# Fitting a nanobody to a PqqD family protein

The target, a PqqD family protein from Ancylobacter, offers a site of strands, helices and loops where greasy side chains mingle with polar and acidic ones. A binder has to cover the former without leaving the latter stripped of water and short of partners. All structures and binding effects here, however plausible, are computed and not measured.

Target: MELDCVLRVSPLASFQPLGDSAVVLRIDSGQLYSANATAQALLSAMDGERTLADIASLLMDDFHVDRDVLERDLLALSRQLLDDGIVDQVPSAS

Starting nanobody: QVQLQESGGGLVQAGGSLRLSCAASGRSFSDYDMGWFRQAPGKEREFVAAINWNGGSTNYADSVKGRFTISRDNAKNTVYLQMNSLKPEDTAVYYCAAIALFTSGFYNAYWGQGTQVTVSS

A model of the two together, with the target as the first chain:
Amino acid sequence: MELDCVLRVSPLASFQPLGDSAVVLRIDSGQLYSANATAQALLSAMDGERTLADIASLLMDDFHVDRDVLERDLLALSRQLLDDGIVDQVPSAS
Amino acid sequence: QVQLQESGGGLVQAGGSLRLSCAASGRSFSDYDMGWFRQAPGKEREFVAAINWNGGSTNYADSVKGRFTISRDNAKNTVYLQMNSLKPEDTAVYYCAAIALFTSGFYNAYWGQGTQVTVSS
């Protein structure tokens, strides 16, 4: 998982904000979990075109942390979302 | 872990009202965000409403806003769905769900067994 990866919310996942968290349903399996404020912001910024680096730049104003901390947290969170089937990696333009 | 039991479903005429209840047993109910979902025959399960652990935030699917109200009573370990102005398209099995307050991935979500709501025209 690298900062130049592009991700999108899986069409088999449903994402619904709830305060500063979100409810995420994996439609095909019925798996359900709560996303914290960082995960909500990440999922909301995924448009299938932005890289994780682009998303980090977008979120720097909202989270008031060092960029390296934000990037590390986004990479770790994106790995979990990918492994859980909540997001898909968009293939590189080859 | 938590166990959930829905009740209050049934047959109702269009324009009518029902109140669903979801009683929780097991671990502390106030550790969970709560939600209602529904599934009509041949359709995928869809979000209806959610309420956070302390009742301070709610969210609703657009199709039910203004007609349905989610609430919770932490002293009774119960979440409610008040359904007003019911329409035939609200016909579905309604499921209650409990979701831990914080997770960074998959965790134990608990589902009720579902209660049938049928709205006749």

Numbering is sequential along each chain, with no antibody scheme. Mutations always belong to the binder and are made on the best design so far.

## CDR3 and the target helices

Round 1 applies p.Phe102Tyr, p.Gly105Tyr and p.Tyr107Arg to CDR3 of a starting design with no reliable pose. For this variant, predicted affinity improves, and all three carry forward. Tyr105 rests on target Asn36, Leu77 and Gln80, Arg107 grazes target Leu32 to Ser34, and Tyr102 finds no lasting partner. The ring at 105 plausibly supplies packing that glycine cannot, though its effect is not isolated.

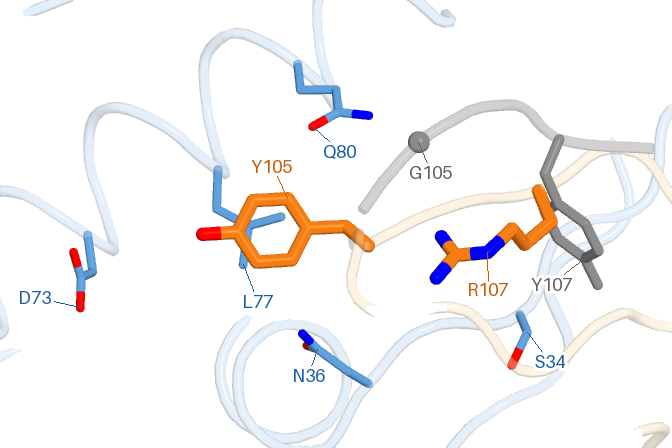
Mutations p.Gly105Tyr and p.Tyr107Arg near target Ser34 and Leu77, old binder overlaid on the new pose, with old side chains gray, new ones orange and target residues blue. Here and below, any dashes link polar atoms that lie close in one sampled model; the discussion ignores those that don't recur across predictions.

## Around target Leu18 and the strands

Round 2 brings p.Asp33Leu in CDR1, with p.Ser57Arg and p.Asn59Pro in CDR2. Asp33 and Ser57 touch target Leu18, while Asp33 and Asn59 hydrogen-bond to target Ser21 and the Pro17 backbone, respectively. With these in place, the modelled binder falls far behind the best design so far. Its pose becomes uncertain, perhaps because both hydrogen-bonding side chains are gone.

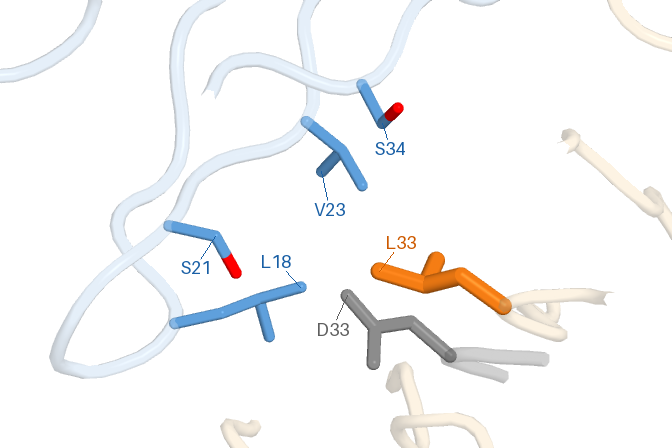
Mutation p.Asp33Leu near target Leu18 and Ser21.

Round 3 combines p.Ile51Asn, p.Ser104Thr and p.Phe106Tyr. Ile51 in CDR2 grazes target Leu18, Ser104 has no steady partner, and Phe106 lies against target Tyr33, Ala35 and Leu81. With these mutations, predicted binding weakens. No dependable pose remains to explain why.

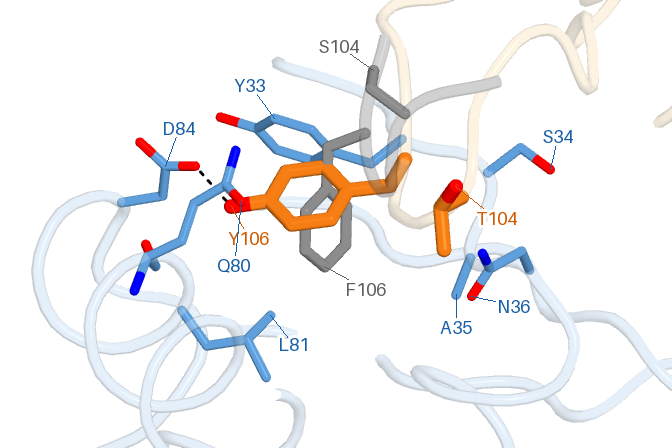
Mutations p.Phe106Tyr and p.Ser104Thr near target Tyr33 and Leu81.

Round 4 makes p.Asp33Gly, at the contact with target Leu18 and Ser21, and p.Asn108Tyr, where asparagine brushes target Gln31 and Leu32. As for this pair, the binder ends up binding worse in the prediction. It cannot be placed reliably, possibly for want of the bond to target Ser21.

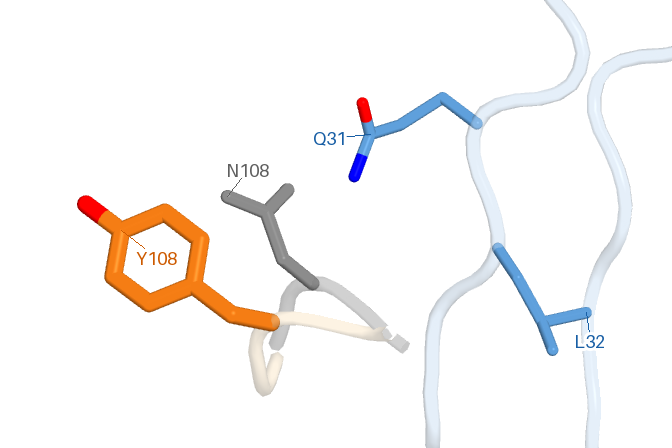
Mutation p.Asn108Tyr beside target Gln31 and Leu32.

Round 5 tries p.Asp33Asn at that same CDR1 contact, plus p.Ile99Val and p.Arg107Gly. Ile99 covers target Val23 and Leu32 to Ser34, a strand Arg107 only grazes. This variant is predicted to bind more strongly and is kept. Asn33 preserves both contacts, suggesting that they need no charge. Gly107 touches little, Val99 loses target Val23, and framework Trp111 loses target Leu25, so the contacts leave the gain unexplained.

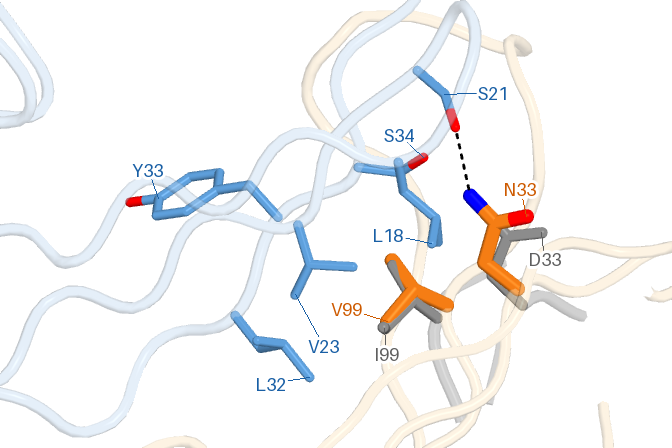
Mutations p.Ile99Val and p.Asp33Asn near target Leu18, Ser21 and Leu32.

## CDR3 along target Gln31 to Asn36

Round 6 introduces p.Phe106Gln, p.Gly107Arg and p.Asn108Ser. Phe106 meets target Tyr33 and Gln80, Gly107 skims the strand, and Asn108 has no stable contact. For this variant, computed affinity declines. Gln106 pairs backbones with target Ser34, Arg107 leans on target Gln31 and Tyr33, and Ser108 brushes target Leu32. These contacts may not repay the loss of the ring.

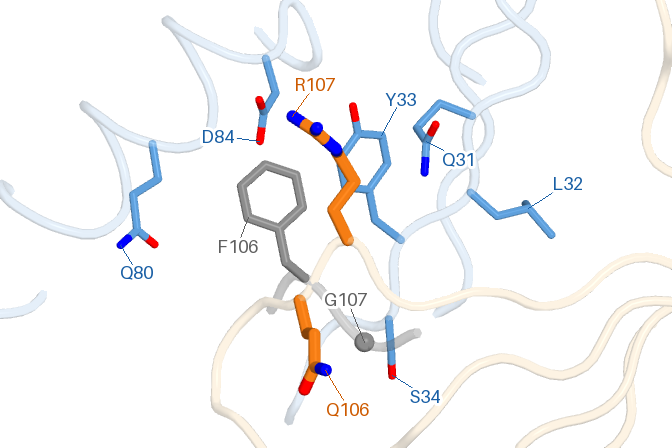
Mutations p.Phe106Gln and p.Gly107Arg near target Tyr33 and Gln80.

Round 7 makes p.Ala100Ser and p.Ala109Gly. Ala100 has a backbone hydrogen bond to target Ser34, and Ala109 touches target Leu32. With both in place, the modelled binder appears to outbind the best design so far, and replaces it. Ser100 only grazes target Ser34, but Gly109 pairs backbones with target Leu32. In the framework, Phe37 gains target Val23, and Trp111 gains target Leu25 and the Gly30 backbone. Removing a methyl group may let the chains settle closer.

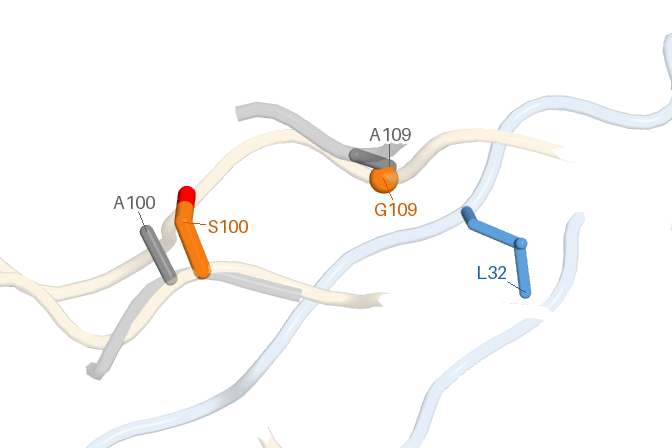
Mutations p.Ala109Gly and p.Ala100Ser with target Leu32.

Round 8 tests p.Val99Asn, p.Ser104Asp and p.Gly107Glu. Val99 now covers target Val23 and Leu32 to Ser34, while the backbones of Ser104 and Gly107 bond to target Asn36 and Ser34, respectively. With these mutations, modelled binding weakens. Both bonds survive, but Asn99 loses target Val23 and Tyr33. An amide probably suits this greasy patch poorly.

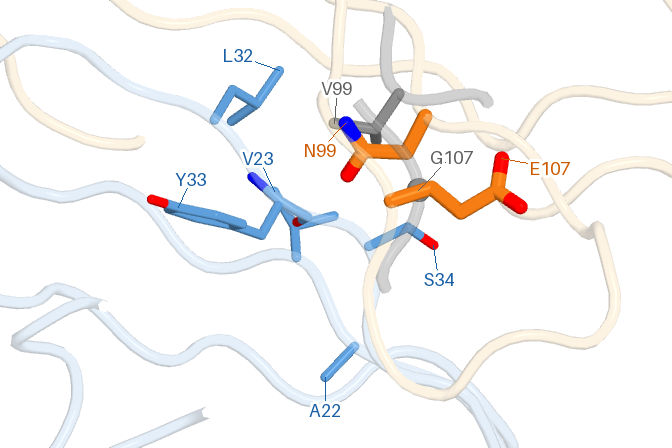
Mutations p.Val99Asn and p.Gly107Glu near target Val23 and Tyr33.

Round 9 pairs p.Phe106Tyr with p.Gly107Glu. Phe106 nestles among target Tyr33, Ala35, Gln80, Leu81 and Ile86, beside Gly107's backbone bond. As for this pair, the binder ends up with poorer predicted binding. Glu107 keeps that bond, and Tyr106 hydrogen-bonds to target Gln80 and Asp84 but loses Ile86. Burying a hydroxyl or adding negative charge may cost more than the bonds return.

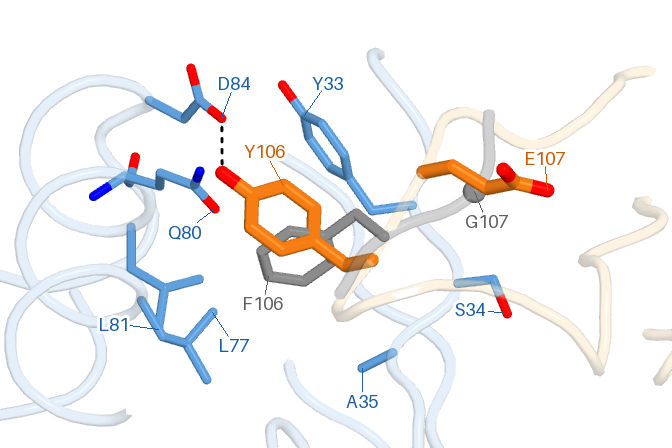
Mutations p.Phe106Tyr and p.Gly107Glu near target Gln80 and Asp84.

Round 10 applies p.Ser104Glu, p.Asn108Val and p.Tyr110Val. Ser104's backbone bonds to target Asn36, and the other two residues brush target Leu32. This variant is expected to bind less strongly. The contacts are essentially unchanged and offer no explanation.

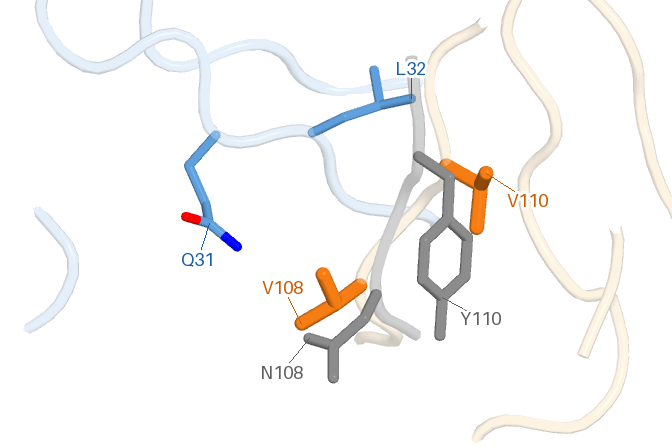
Mutations p.Asn108Val and p.Tyr110Val beside target Gln31 and Leu32.

Round 11 brings p.Asn52Tyr, p.Ser104Tyr and p.Tyr105Asn. Asn52 in CDR2 touches target Leu18, Ser104 and Tyr105 bond to target Asn36, and Tyr105 also meets target Leu77. For this variant, predicted affinity declines. Tyr52 and Asn105 add hydrogen bonds to target Asp20 and Asn36, respectively, but these seemingly cannot offset the lost backbone bond at 104 and packing on target Leu77.

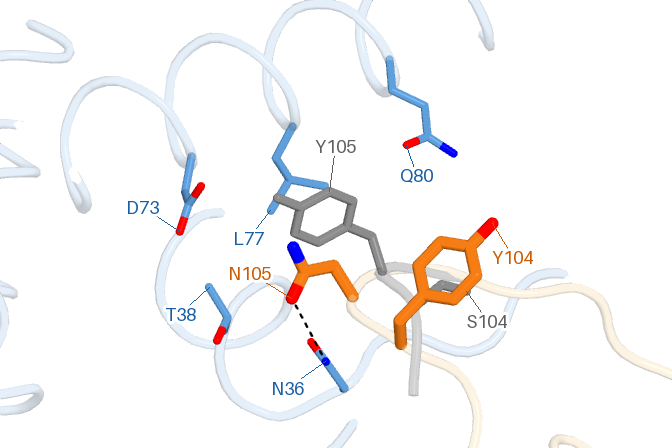
Mutations p.Tyr105Asn and p.Ser104Tyr near target Asn36 and Leu77.

Round 12 makes p.Phe106Gln, p.Gly107Arg and p.Asn108Ser. Phe106 sits between target Tyr33 and the helix bearing Leu81, Gly107 bonds to target Ser34, and Asn108 skims target Gln31 and Leu32. With these in place, the binder is predicted to outbind the best design so far, and all three are retained.

Gln106 and Ser108 pair backbones with target Ser34 and Leu32, respectively. Arg107 forms a salt bridge with target Asp84, and Tyr105 takes over much of the surface that Phe106 covered. The same mutations fare worse in round 6, so their value depends on the round 7 pair, which may position the loop for these bonds.

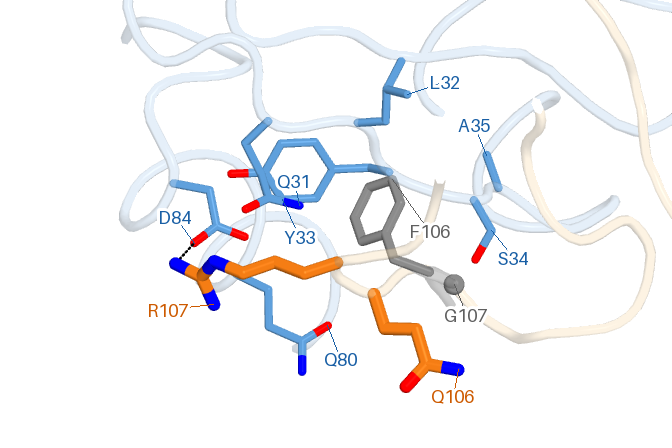
Mutations p.Phe106Gln and p.Gly107Arg near target Tyr33, Ser34 and Asp84.

## Between target Tyr33 and Asp84

Round 13 tries p.Ser104Leu, p.Tyr105Asn and p.Arg107Asp. Ser104's backbone bonds to target Ser34, Tyr105 contacts target Tyr33, Leu77, Gln80, Leu81 and Asp84, and Arg107 pairs with that aspartate. With these mutations, predicted binding weakens sharply. Leu104 reaches target Tyr33 and Gln80, but Asn105 and Asp107 hardly engage, and the backbone bonds at 106 and 108 vanish. Losing both ring and salt bridge probably unseats the loop.

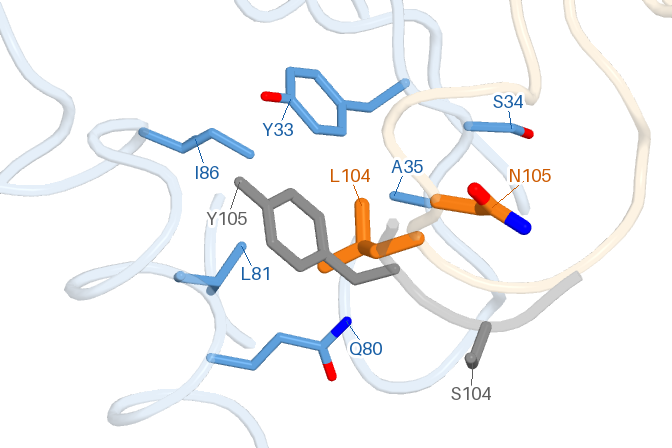
Mutations p.Tyr105Asn and p.Ser104Leu near target Tyr33 and Gln80, old binder overlaid on the new pose.

Round 14 combines p.Val99Ile, p.Tyr105Phe and p.Gln106Met. Val99 touches target Val23, Leu32 and Ser34, Tyr105 hydrogen-bonds to target Asp84, and Gln106 pairs with target Ser34. As for this trio, the modelled binder ends up binding worse. Ile99 and Met106 preserve their positions' contacts. Phe105 packs broadly but lacks the bond to target Asp84, suggesting that the hydroxyl matters.

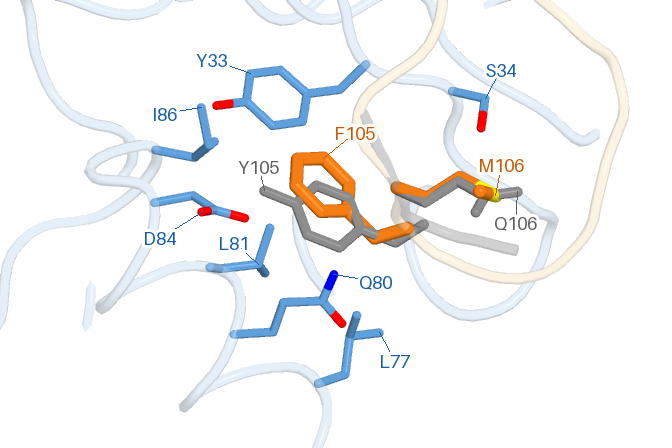
Mutations p.Tyr105Phe and p.Gln106Met near target Leu81 and Asp84.

Round 15 introduces p.Ser57Arg, p.Tyr105Thr and p.Ser108Phe. Ser57 touches target Leu18, Tyr105 spans strand and helix, and Ser108 pairs with target Leu32. This variant is predicted to bind far less strongly. Arg57 keeps its contact, Phe108 trades the backbone bond for packing on target Gln31, and Thr105 has no steady partner, probably being too short.

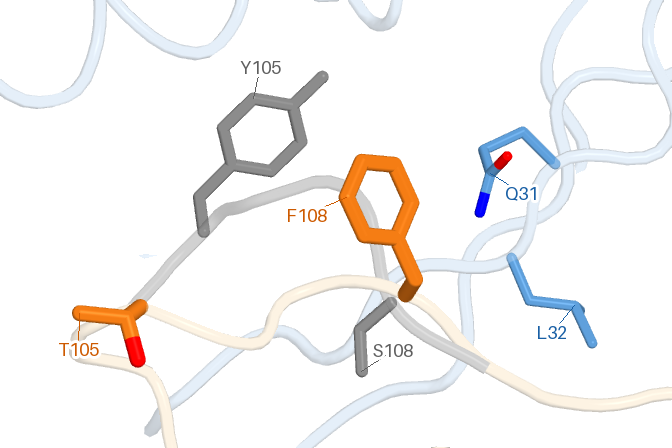
Mutations p.Tyr105Thr and p.Ser108Phe with target Gln31 and Leu32, old binder overlaid on the new pose.

Round 16 applies p.Tyr105Asn, p.Gln106Tyr and p.Arg107Glu to the stretch holding target Tyr33, Ser34 and Asp84. For this variant, computed affinity declines steeply. Asn105 shifts to target Asn36, and Tyr106 takes up the aromatic site. A replacement ring apparently cannot compensate when the salt bridge and Ser108's backbone bond are lost.

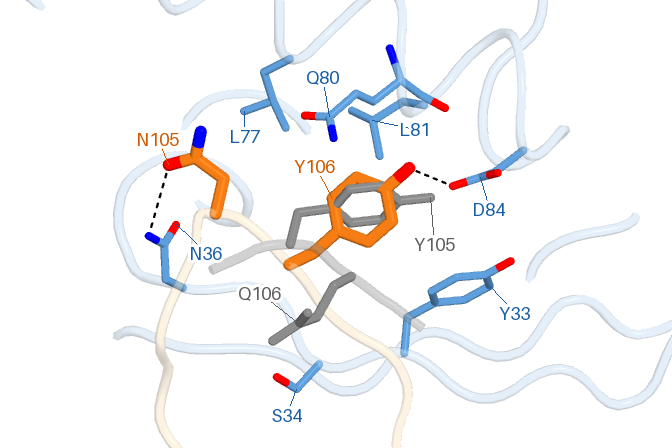
Mutations p.Tyr105Asn and p.Gln106Tyr near target Tyr33, Asn36 and Asp84.

Round 17 makes p.Ser100Asn, p.Arg107Glu and p.Ser108Asn. Ser100 grazes target Ser34, Arg107 bridges to target Asp84, and Ser108 pairs with target Leu32. With these in place, the modelled binder greatly underperforms the best design so far. Positions 100 and 108 keep their contacts. Glu107 still lies on target Gln31 and Tyr33 but forms no salt bridge, making charge reversal the likely cause.

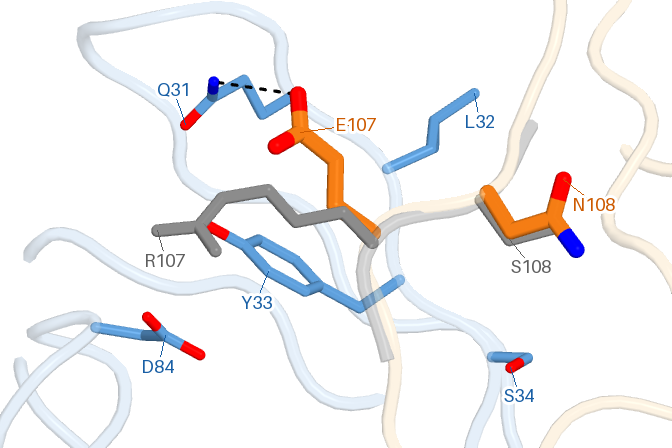
Mutations p.Arg107Glu and p.Ser108Asn near target Gln31 and Asp84.

Round 18 tests p.Val99Ile, p.Arg107Glu and p.Ser108Thr, at contacts with target Val23, Asp84 and Leu32, respectively. With these mutations, expected binding weakens greatly. Ile99 and Thr108 keep the same partners, while the salt bridge again disappears. This supports a preference for positive charge at 107, though no variant isolates it.

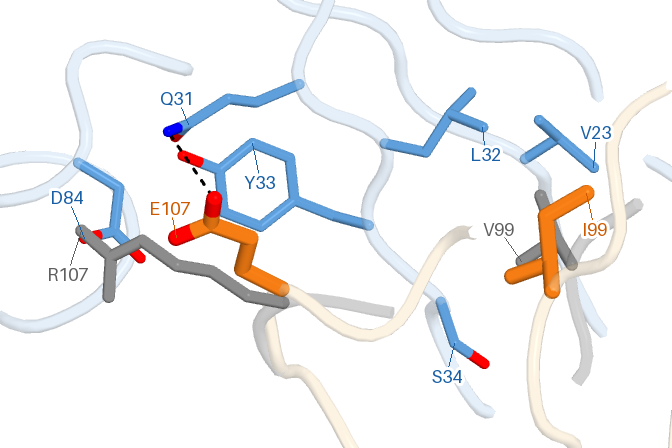
Mutations p.Val99Ile and p.Arg107Glu near target Val23 and Asp84.

Round 19 pairs p.Tyr105Asn with p.Gln106Phe. Tyr105 lies between target Tyr33 and the helix, and Gln106 bonds to target Ser34. This variant is predicted to bind much less strongly. Phe106 keeps the backbone bond and reaches target Tyr33 and Leu81, but Asn105 disengages. Even with Arg107 present, a neighbouring ring seems a poor substitute for Tyr105.

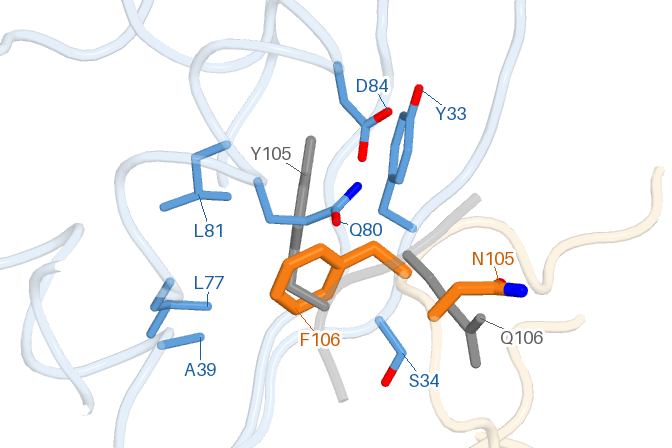
Mutations p.Tyr105Asn and p.Gln106Phe near target Tyr33 and Leu81, old binder overlaid on the new pose.

## The whole interface

The best design overall comes from round 12 and builds on rounds 1, 5 and 7. It is predicted to bind far better than the start, with moderate confidence in its interface.

Final nanobody: QVQLQESGGGLVQAGGSLRLSCAASGRSFSDYNMGWFRQAPGKEREFVAAINWNGGSTNYADSVKGRFTISRDNAKNTVYLQMNSLKPEDTAVYYCAAVSLYTSYQRSGYWGQGTQVTVSS

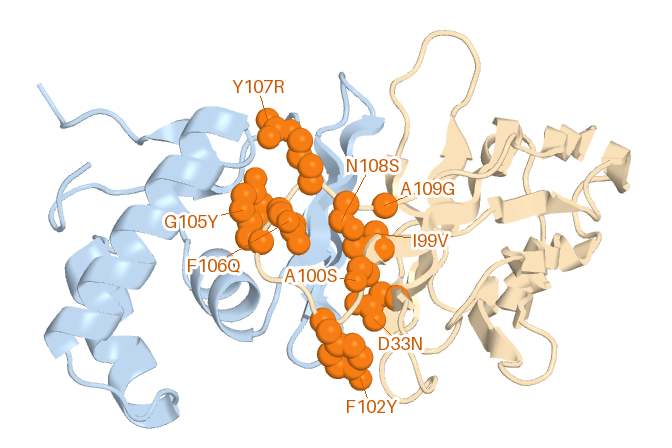
The final complex, target pale blue and binder pale orange, with side chains that differ from the start as orange spheres.

The predictions favor a CDR3 with tyrosine at 105, packed between target Tyr33 and the helix, and arginine at 107, both engaging target Asp84. Gln106 and Ser108 hold the target strand through their backbones, an arrangement favored with Ser100 and Gly109 present. A compact hydrophobic residue at 99 suits target Val23 and Leu32, and a small hydrogen-bonding residue at binder position 33 suits target Ser21. CDR2 covers target Pro17 and Leu18, while framework Phe37 and Trp111 cover target Leu25.

The predictions disfavor small polar residues at 105, acids at 107, and side chains at 33 that cannot hydrogen-bond. Because mutations always arrive in groups, each of these preferences remains an inference.